Substitutions in a minibinder against an LprI-like protein

The target was a lysozyme inhibitor LprI-like N-terminal domain-containing protein from Alphaproteobacteria. Its binding site combined helices and two loops, with hydrophobic side chains bordered by polar and charged ones.

Target sequence: MIFGKKNTMRMLTGILFAALLPAAAAAQDQESACRDAQTQLELNECSARAYQSADGALNDAYKAAMAVVKDWSSDSQDKLRDAQRLWIAYRDKACEIHVYPQSGSITPLLVNECLLKITRDRTTDLESLAQGLGN

Starting minibinder, 64 residues: SIYRLIYEFIRLVFSKGESGALDEFEEKFPEFFSDGFPDDEEPTPEQQEKMKKFLKEKIKKLEQ

Backbone model:
Amino acid sequence: MIFGKKNTMRMLTGILFAALLPAAAAAQDQESACRDAQTQLELNECSARAYQSADGALNDAYKAAMAVVKDWSSDSQDKLRDAQRLWIAYRDKACEIHVYPQSGSITPLLVNECLLKITRDRTTDLESLAQGLGN
Amino acid sequence: SIYRLIYEFIRLVFSKGESGALDEFEEKFPEFFSDGFPDDEEPTPEQQEKMKKFLKEKIKKLEQ
Repeated sequence: MIFGKKNTMRMLTGILFAALLPAAAAAQDQESACRDAQTQLELNECSARAYQSADGALNDAYKAAMAVVKDWSSDSQDKLRDAQRLWIAYRDKACEIHVYPQSGSITPLLVNECLLKITRDRTTDLESLAQGLGN
Repeated sequence: SIYRLIYEFIRLVFSKGESGALDEFEEKFPEFFSDGFPDDEEPTPEQQEKMKKFLKEKIKKLEQ
């Protein structure tokens, strides 16, 4: 869940402030695991975990940006939400191409690294927006 | 290991947007891109050395 609906404060249970490692530290740990991989399967697995961590960082950046843009206009959050939904649809399609022309043992690594790049780029954009670079 | 070089190469391909380097890798080493890549067959020392040379050269070029 990237966000809760308006006026839905009781849905915060899925967004617990549990003591999780910061996304940057978790990403560094997964990068080290990928550098120590001894098989293609291990590369595929560590890259998947790195993408999961990057997805978490994206969601955090999105929440921060939503909080900042809330006071810019009466419809600013709706516009950012619409943009994010379109970006998610793009992301999900953009990396599927790496299963062609033929999938193989390296294919999960290719897909995960593609997803990592796109997700980290969007996270950087959202973090810049949250820091007030939007206007 | 060869897998560390594969990891570094693929990361640079996507971070730099260099799809041509990936196409060259697939053309020279198609065994990673075929269905049923053999898990019970390691590359020979000669194949590993050829692959290491390719990957080191491409990583160096991509980092420029």

At the start, the binder's first helix laid Tyr3, Ile6 and Tyr7 against target Leu43, and Ile10 and Phe14 against target Leu110 and Glu113. The loop after its second helix met the target between Ser103 and Ile106.

All structures and outcomes here were computed, and none has been tested experimentally. Each mutant was made from, and compared with, the best binder up to that point, called the parent.

1. Phe14→Asn with Phe32→Thr gave a far poorer predicted binder. In the parent, Phe14 on helix 1 sat against target His98, Leu110, Glu113 and Cys114, while loop residue Phe32 covered target Ile106. The mutant could not be placed reliably on the target. Replacing two aromatic rings with small polar groups probably removed too much hydrophobic surface, although the cost of each could not be separated.

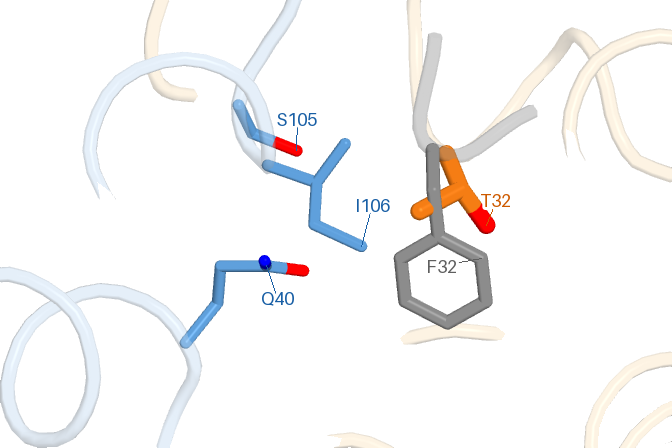
Phe32→Thr, with the old side chain in gray, the new one in orange, and target Gln40, Ser105 and Ile106 in blue. Throughout, dashed lines are the polar contacts of just the one model drawn; only those that persist from model to model count as bonds in the text.

2. Phe14→Asn was next paired with Ser34→Asn, and predicted affinity fell steeply. Again no dependable binding mode emerged, even with binder Phe32 intact. Loop residue Ser34 had only grazed target Gln102, Ser103 and Gly104, so suspicion fell on the loss of the well-packed Phe14 ring, though that substitution was not tested alone.

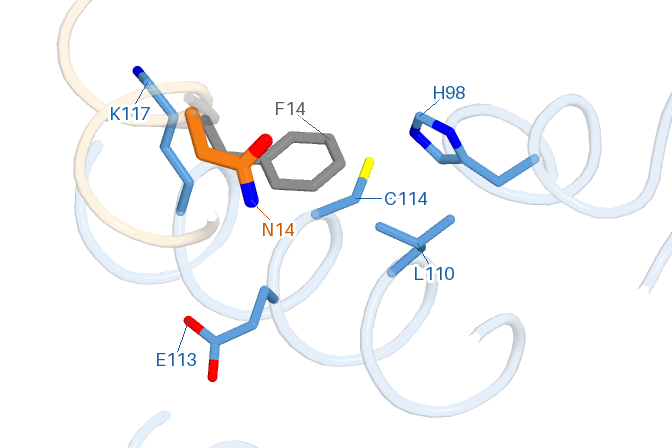
Phe14→Asn beside target His98, Leu110, Glu113, Cys114 and Lys117.

3. The predicted effect of Tyr7→Leu with Asp35→Asn was negative. On helix 1, leucine kept the tyrosine's contacts with target Cys34 and Leu43 and reached Glu113, but gave up Glu31 and Arg35. In the loop, Asn35 lost the backbone hydrogen bond to target Ser103 and only brushed Ser105. Binder Ile10 also left target Leu109, and binder Phe32 lost its backbone bond to target Ile106, suggesting that both regions had loosened.

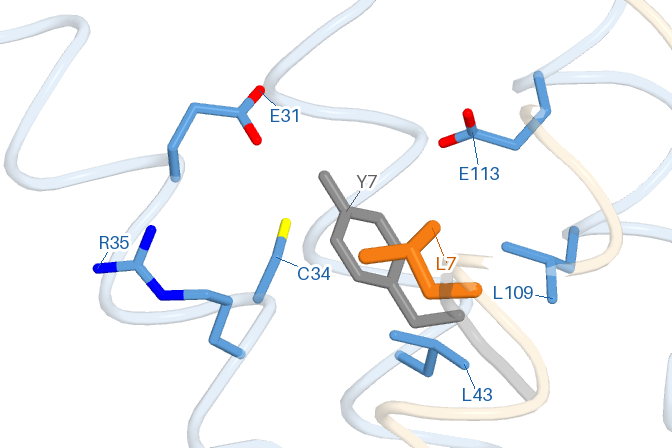
Tyr7→Leu among target Glu31, Cys34, Arg35, Leu43 and Glu113.

4. Tyr3→Met was predicted to diminish binding. Near the start of helix 1, the tyrosine had rested on target Gln38, Thr39, Gln40 and Leu43, and methionine kept all but Gln40. A narrow, flexible chain probably covered this surface less well than a broad ring. Binder Arg11 also lost both its salt bridge to target Glu31 and its proximity to the like-charged target Arg120.

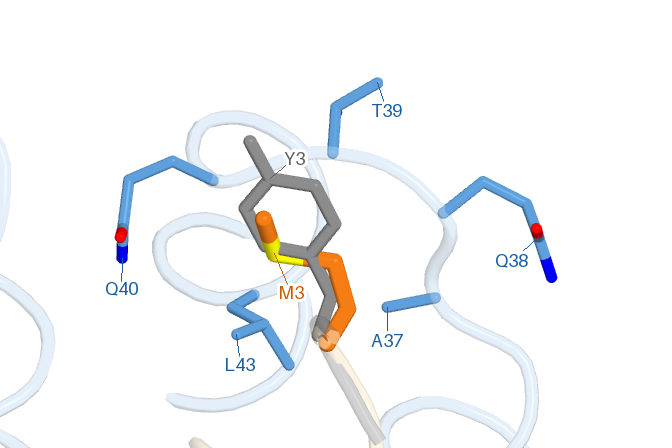
Tyr3→Met with target Ala37, Gln38, Thr39, Gln40 and Leu43.

5. With Ser34→Tyr and Gln47→Glu, predicted affinity fell. Ser34 had lightly touched the target loop from Gln102 to Gly104, whereas Gln47 on helix 3 had no consistent partner on the target. The mutant's placement was too uncertain to read new contacts from it. A bulky ring may have crowded the two loops, but that remained a guess.

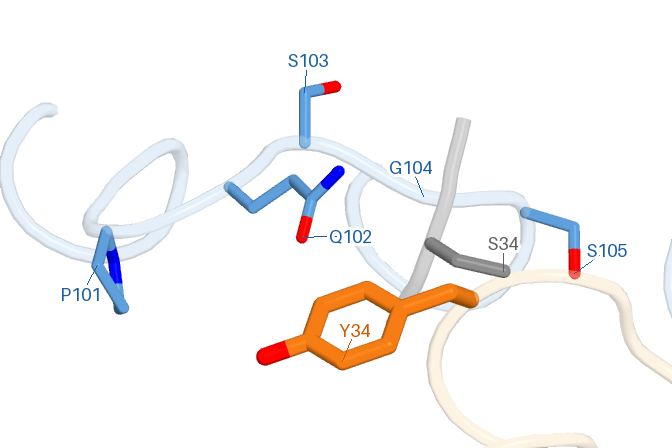
Ser34→Tyr next to the target stretch from Pro101 to Ser105.

6. Ser15→Glu with Phe32→Leu gave a better predicted binder, which became the parent. Leucine preserved the backbone hydrogen bonds to target Ser105 and Ile106 and still leaned on Ile106, so an aromatic ring seemed unnecessary there. Glu15 on helix 1, like the serine, barely reached target Lys117, though their opposite charges may have helped. Binder Arg11 lost the same pairings as in mutant 4. The contacts did not reveal which substitution brought the gain.

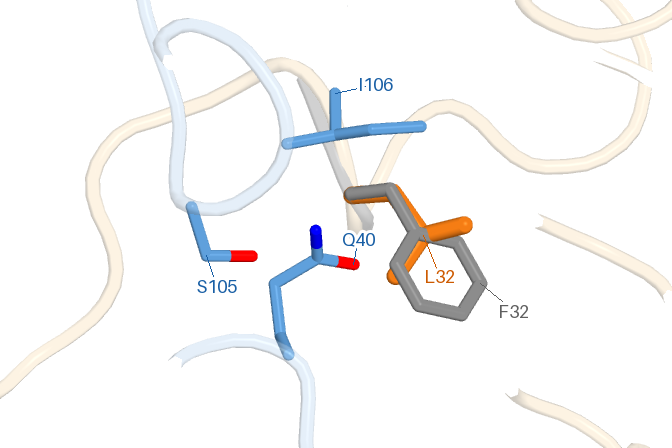
Phe32→Leu alongside target Gln40, Ser105 and Ile106.

7. Glu15→Met with Phe33→Tyr had a negative predicted effect. Met15 remained at the fringe of target Lys117, now without a complementary charge. In the loop, Tyr33 kept the phenylalanine's packing against target Ile106 and Leu110 and added a hydrogen bond from its backbone to target Gln102. Binder Glu26 gained contact with target Pro101 and binder Leu32 another bond to target Ser105, but binder Ile10 came off target Ile106. The additions apparently did not repay the losses.

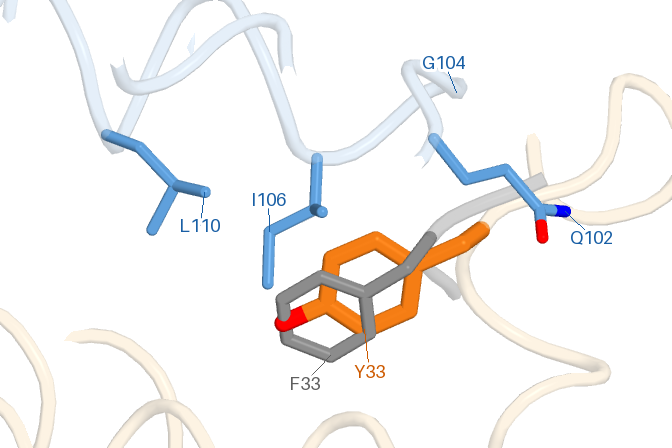
Phe33→Tyr near target Gln102, Gly104, Ile106 and Leu110.

8. Combining Glu15→Ala with Phe33→Tyr lowered predicted affinity too. Ala15 scarcely met target Lys117, and Tyr33 still lay on target Ile106 and Leu110. Once more, binder Glu26 gained target Pro101 while binder Ile10 lost target Ile106. The added hydroxyl may have disturbed this hydrophobic cluster, but both mutants also removed the Glu15 charge, so either explanation fitted.

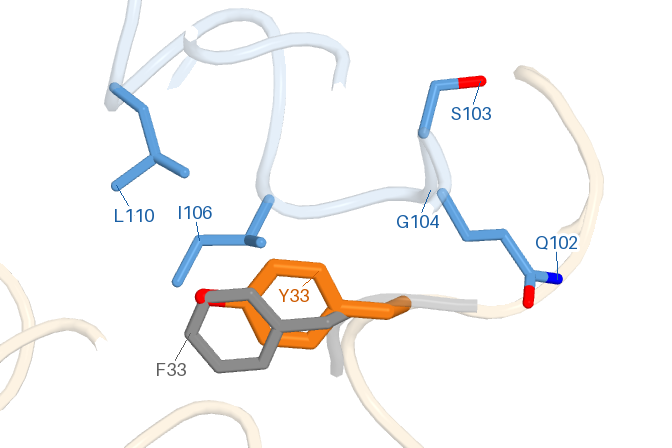
Phe33→Tyr with target Gln102, Ser103, Gly104, Ile106 and Leu110.

9. Glu26→Arg was predicted to boost binding and was carried forward. From helix 2, the glutamate had just reached target Pro101, while arginine skimmed Tyr100, Pro101 and Gln102. The gain belonged to this substitution alone, yet no new salt bridge or hydrogen bond accounted for it. Longer reach or a more suitable charge may have contributed.

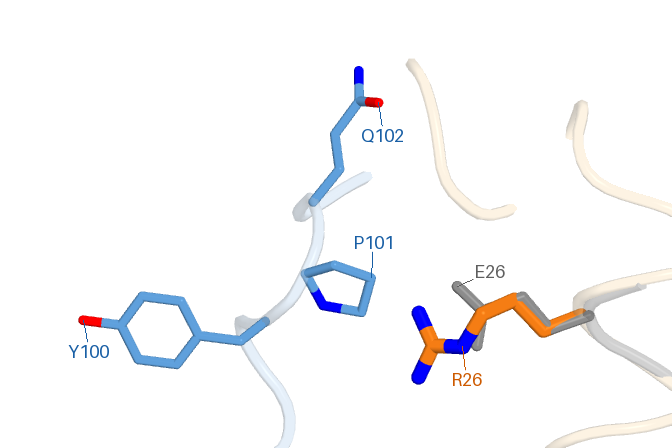
Glu26→Arg beside target Tyr100, Pro101 and Gln102.

10. Tyr3→Thr with Asp35→Gln made predicted affinity fall sharply. Threonine touched target Ala37, Gln38 and Leu43 and hydrogen-bonded to the Gln38 backbone, but no longer covered Thr39 or Gln40. Gln35 bonded to target Ser103, where this parent's Asp35 had only grazed Gly104. A salt bridge that the parent made between binder Glu8 and target Arg35 disappeared. As with methionine, reduced coverage at position 3 was a plausible cost, and surface hydrogen bonds often repay little because they compete with water.

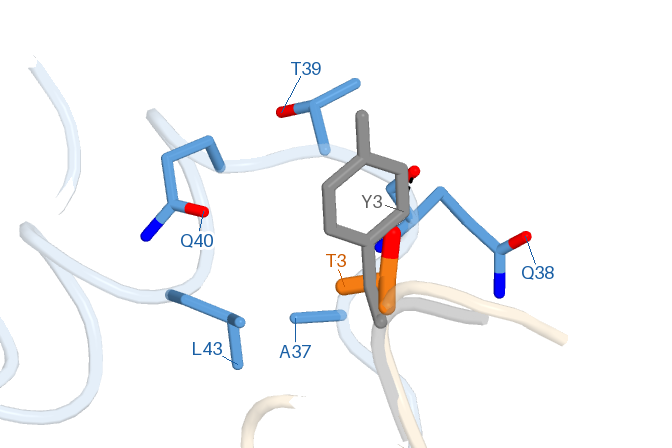
Tyr3→Thr against target Ala37, Gln38, Thr39, Gln40 and Leu43.

11. For Asp35→Gly with Asp39→Ala, the predicted effect was positive, and both entered the parent. Loop residue Asp39 had made no lasting contact, but alanine nestled against target Gln40, Leu41 and Ser105 and formed backbone-to-backbone hydrogen bonds with Gln40 and Leu41. Gly35 merely brushed target Ser103 and Gly104. The new foothold seemed the likelier source of the gain, since a methyl group is easier to bury than a carboxylate, though glycine's flexibility could have helped the loop settle.

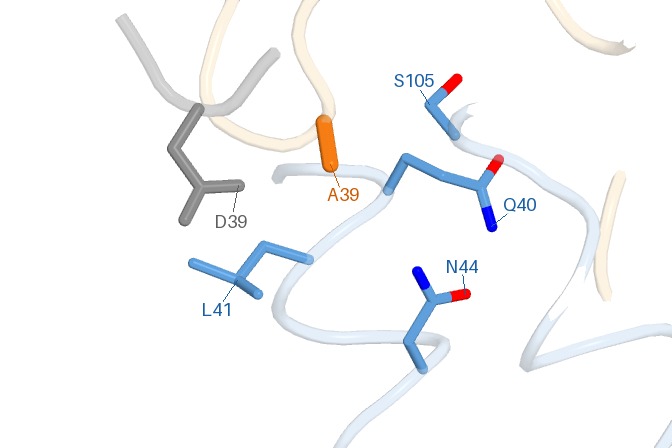
Asp39→Ala, with the old binder overlaid on the new pose, near target Gln40, Leu41, Asn44 and Ser105.

12. The mutant carrying Ser34→Asn and Gln47→Leu was a poorer predicted binder. Asn34 replaced the serine's glancing contacts along target Gln102 to Ser105 with a hydrogen bond to Gln102, and binder Arg26 settled onto target Pro101. Position 47 stayed out of the interface. These contacts did not explain the decline.

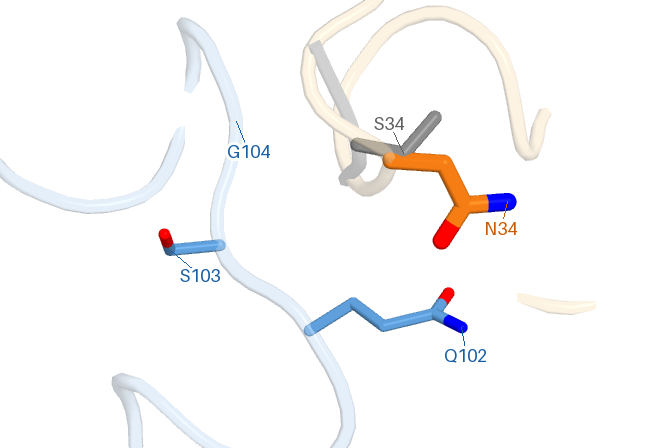
Ser34→Asn next to target Gln102, Ser103 and Gly104.

13. Lys28→Glu with Glu42→Gln left predicted affinity essentially unchanged, so the parent was kept. Position 28 on helix 2 had no stable target contact with either charge. In the loop, Gln42 turned a faint contact with target Gln38 into a hydrogen bond to its backbone, while binder Glu8 lost its salt bridge to target Arg35. The changes may have cancelled, or each may have mattered little.

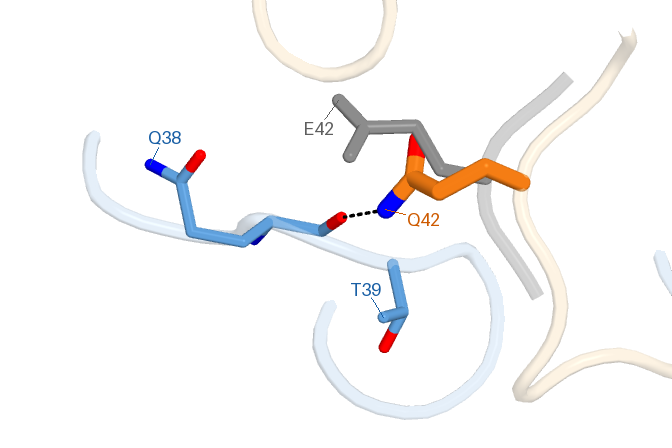
Glu42→Gln near target Gln38 and Thr39.

14. Glu63→Lys had a negative predicted effect. Neither side chain, at the end of helix 3, engaged the target consistently. The bridge from binder Glu8 to target Arg35 was lost, but the previous mutant had shed it without a net penalty. An indirect effect of the charge reversal was possible, though the contacts offered no clear cause.

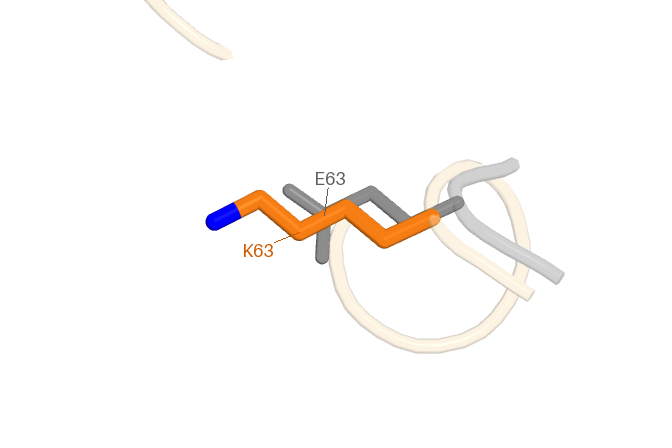
Glu63→Lys, with no target residue near enough to show.

15. Arg11→Asn with Ala39→Thr was predicted to diminish binding greatly. On helix 1, Asn11 traded the arginine's closeness to the like-charged target Arg35 for a hydrogen bond to target Glu113, a seemingly favorable exchange. Thr39, however, lost the alanine's whole hold on target Gln40, Leu41 and Ser105. Its branched side chain probably did not fit where a methyl had, although a cost from removing Arg11 could not be excluded.

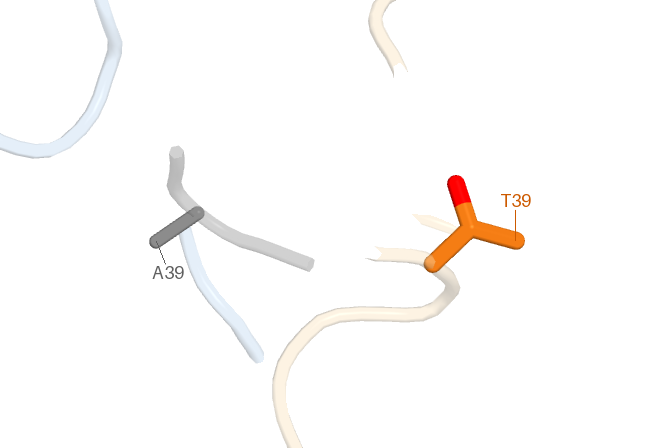
Ala39→Thr, with the old binder overlaid on the new pose and no target residue within drawing range.

16. Phe14→Asp with Phe33→Met produced a much poorer predicted binder, with no trustworthy bound arrangement. Aspartate put a negative charge where the ring had met target His98, Leu110, Glu113 and Cys114, inviting repulsion from Glu113. Methionine removed a second ring from target Ile106 and Leu110. The outcome matched both Phe14→Asn mutants, strengthening the inference that position 14 needed a large hydrophobic group.

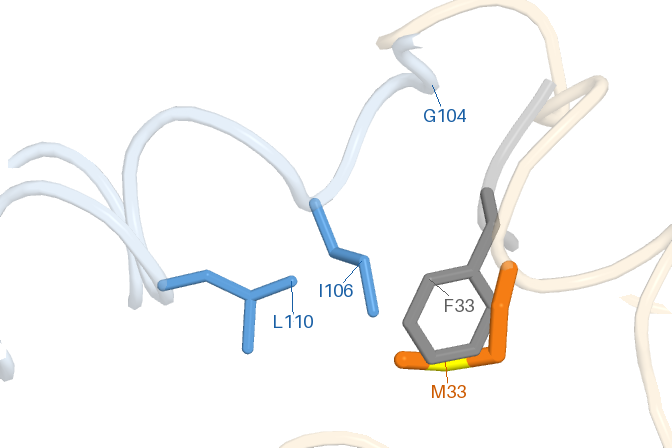
Phe33→Met beside target Gly104, Ile106 and Leu110.

17. After Arg4→Gln and Leu32→Val, predicted affinity dropped a long way. On helix 1, Gln4 relieved a like-charge pairing with target Arg35 but also gave up the packing against it. Val32 still touched target Ile106, yet lost the backbone hydrogen bonds to Ser105 and Ile106 that both leucine and phenylalanine had supported. Branching next to the backbone may have distorted the loop. Elsewhere, binder Ile10 and Ala39 lost target Ile106 and Ser105, respectively, while binder Arg26 gained target Pro101.

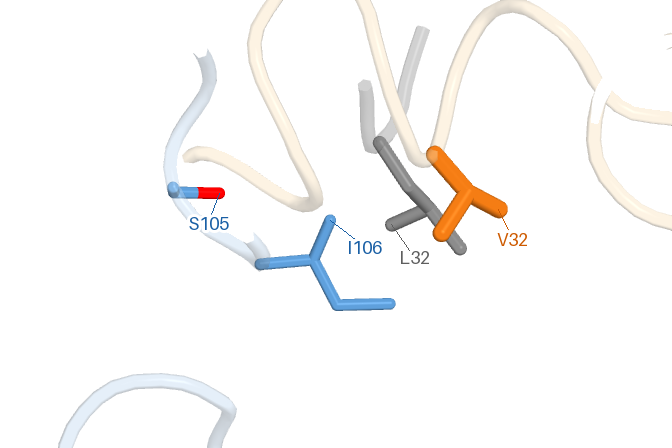
Leu32→Val with target Ser105 and Ile106.

18. The predicted effect of Pro38→Ser was about neutral, and it was not retained. Both residues made only slight contact with target Ser105 from the binder loop. Neighboring Ala39 stopped packing against that target serine, which suggested that neither this contact nor the proline's rigidity was essential.

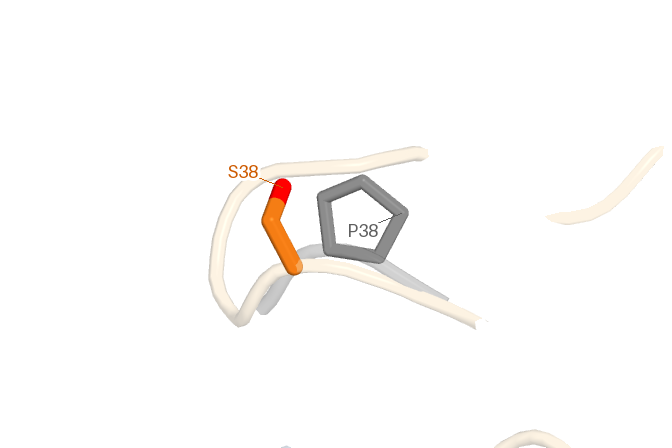
Pro38→Ser, with no target residue close enough to appear.

19. Leu22→Trp with Gly35→Tyr had a strongly negative predicted effect. Leu22 on helix 2 had rested on target Leu110, and Gly35 had lain lightly against target Ser103 and Gly104. No reliable complex was obtained for the mutant. Either large ring could have crowded the interface, and losing glycine may also have restricted the loop.

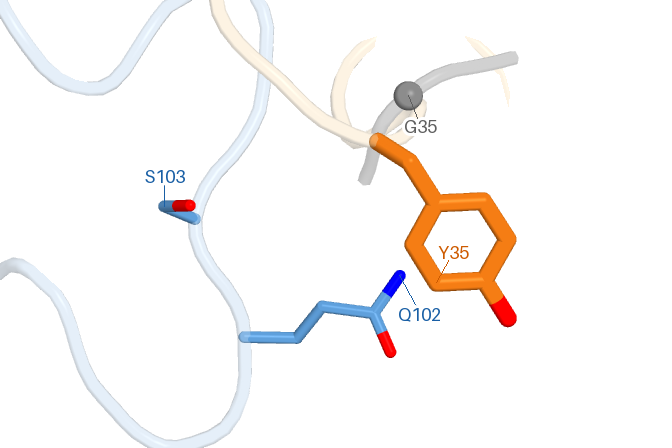
Gly35→Tyr near target Gln102 and Ser103.

The best design overall was mutant 11, a far better predicted binder than the start, with a confidently modelled interface. It carried Ser15→Glu, Glu26→Arg, Phe32→Leu, Asp35→Gly and Asp39→Ala.

Final sequence: SIYRLIYEFIRLVFEKGESGALDEFREKFPELFSGGFPADEEPTPEQQEKMKKFLKEKIKKLEQ

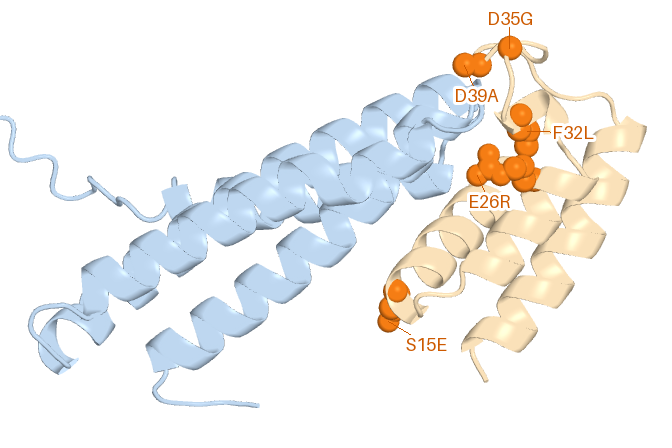
The whole final complex, with the target in pale blue, the binder in pale orange and side chains that differ from the start as orange spheres.

The predictions favored a binder that covered the target's hydrophobic side chains and fastened a loop to its backbone. On helix 1, that meant tyrosines at positions 3 and 7 with Ile6 around target Leu43, and Ile10 and Phe14 over target Leu110 and its neighbors. Binder Leu22 and Phe33 completed the patch around target Leu110.

In the binder loop, the predictions favored leucine at position 32, paired with the backbone of target Ser105 and Ile106, and a small alanine at 39, paired with that of target Gln40 and Leu41. Arginine was preferred to glutamate at binder position 26, while Glu15 and Gly35 belonged to favorable pairs without being tested alone.

The changes to avoid in the binder, mostly inferred from paired substitutions, were polar residues at 14, smaller side chains at 3 and 7, branching next to the backbone at 32 and 39, and large rings at 22, 34 and 35. Replacing Phe33 or reversing the charge of Glu63 was also disfavored. Extra side-chain hydrogen bonds at the rim never came with higher predicted affinity, so preserving the packing and backbone pairing appeared to matter more.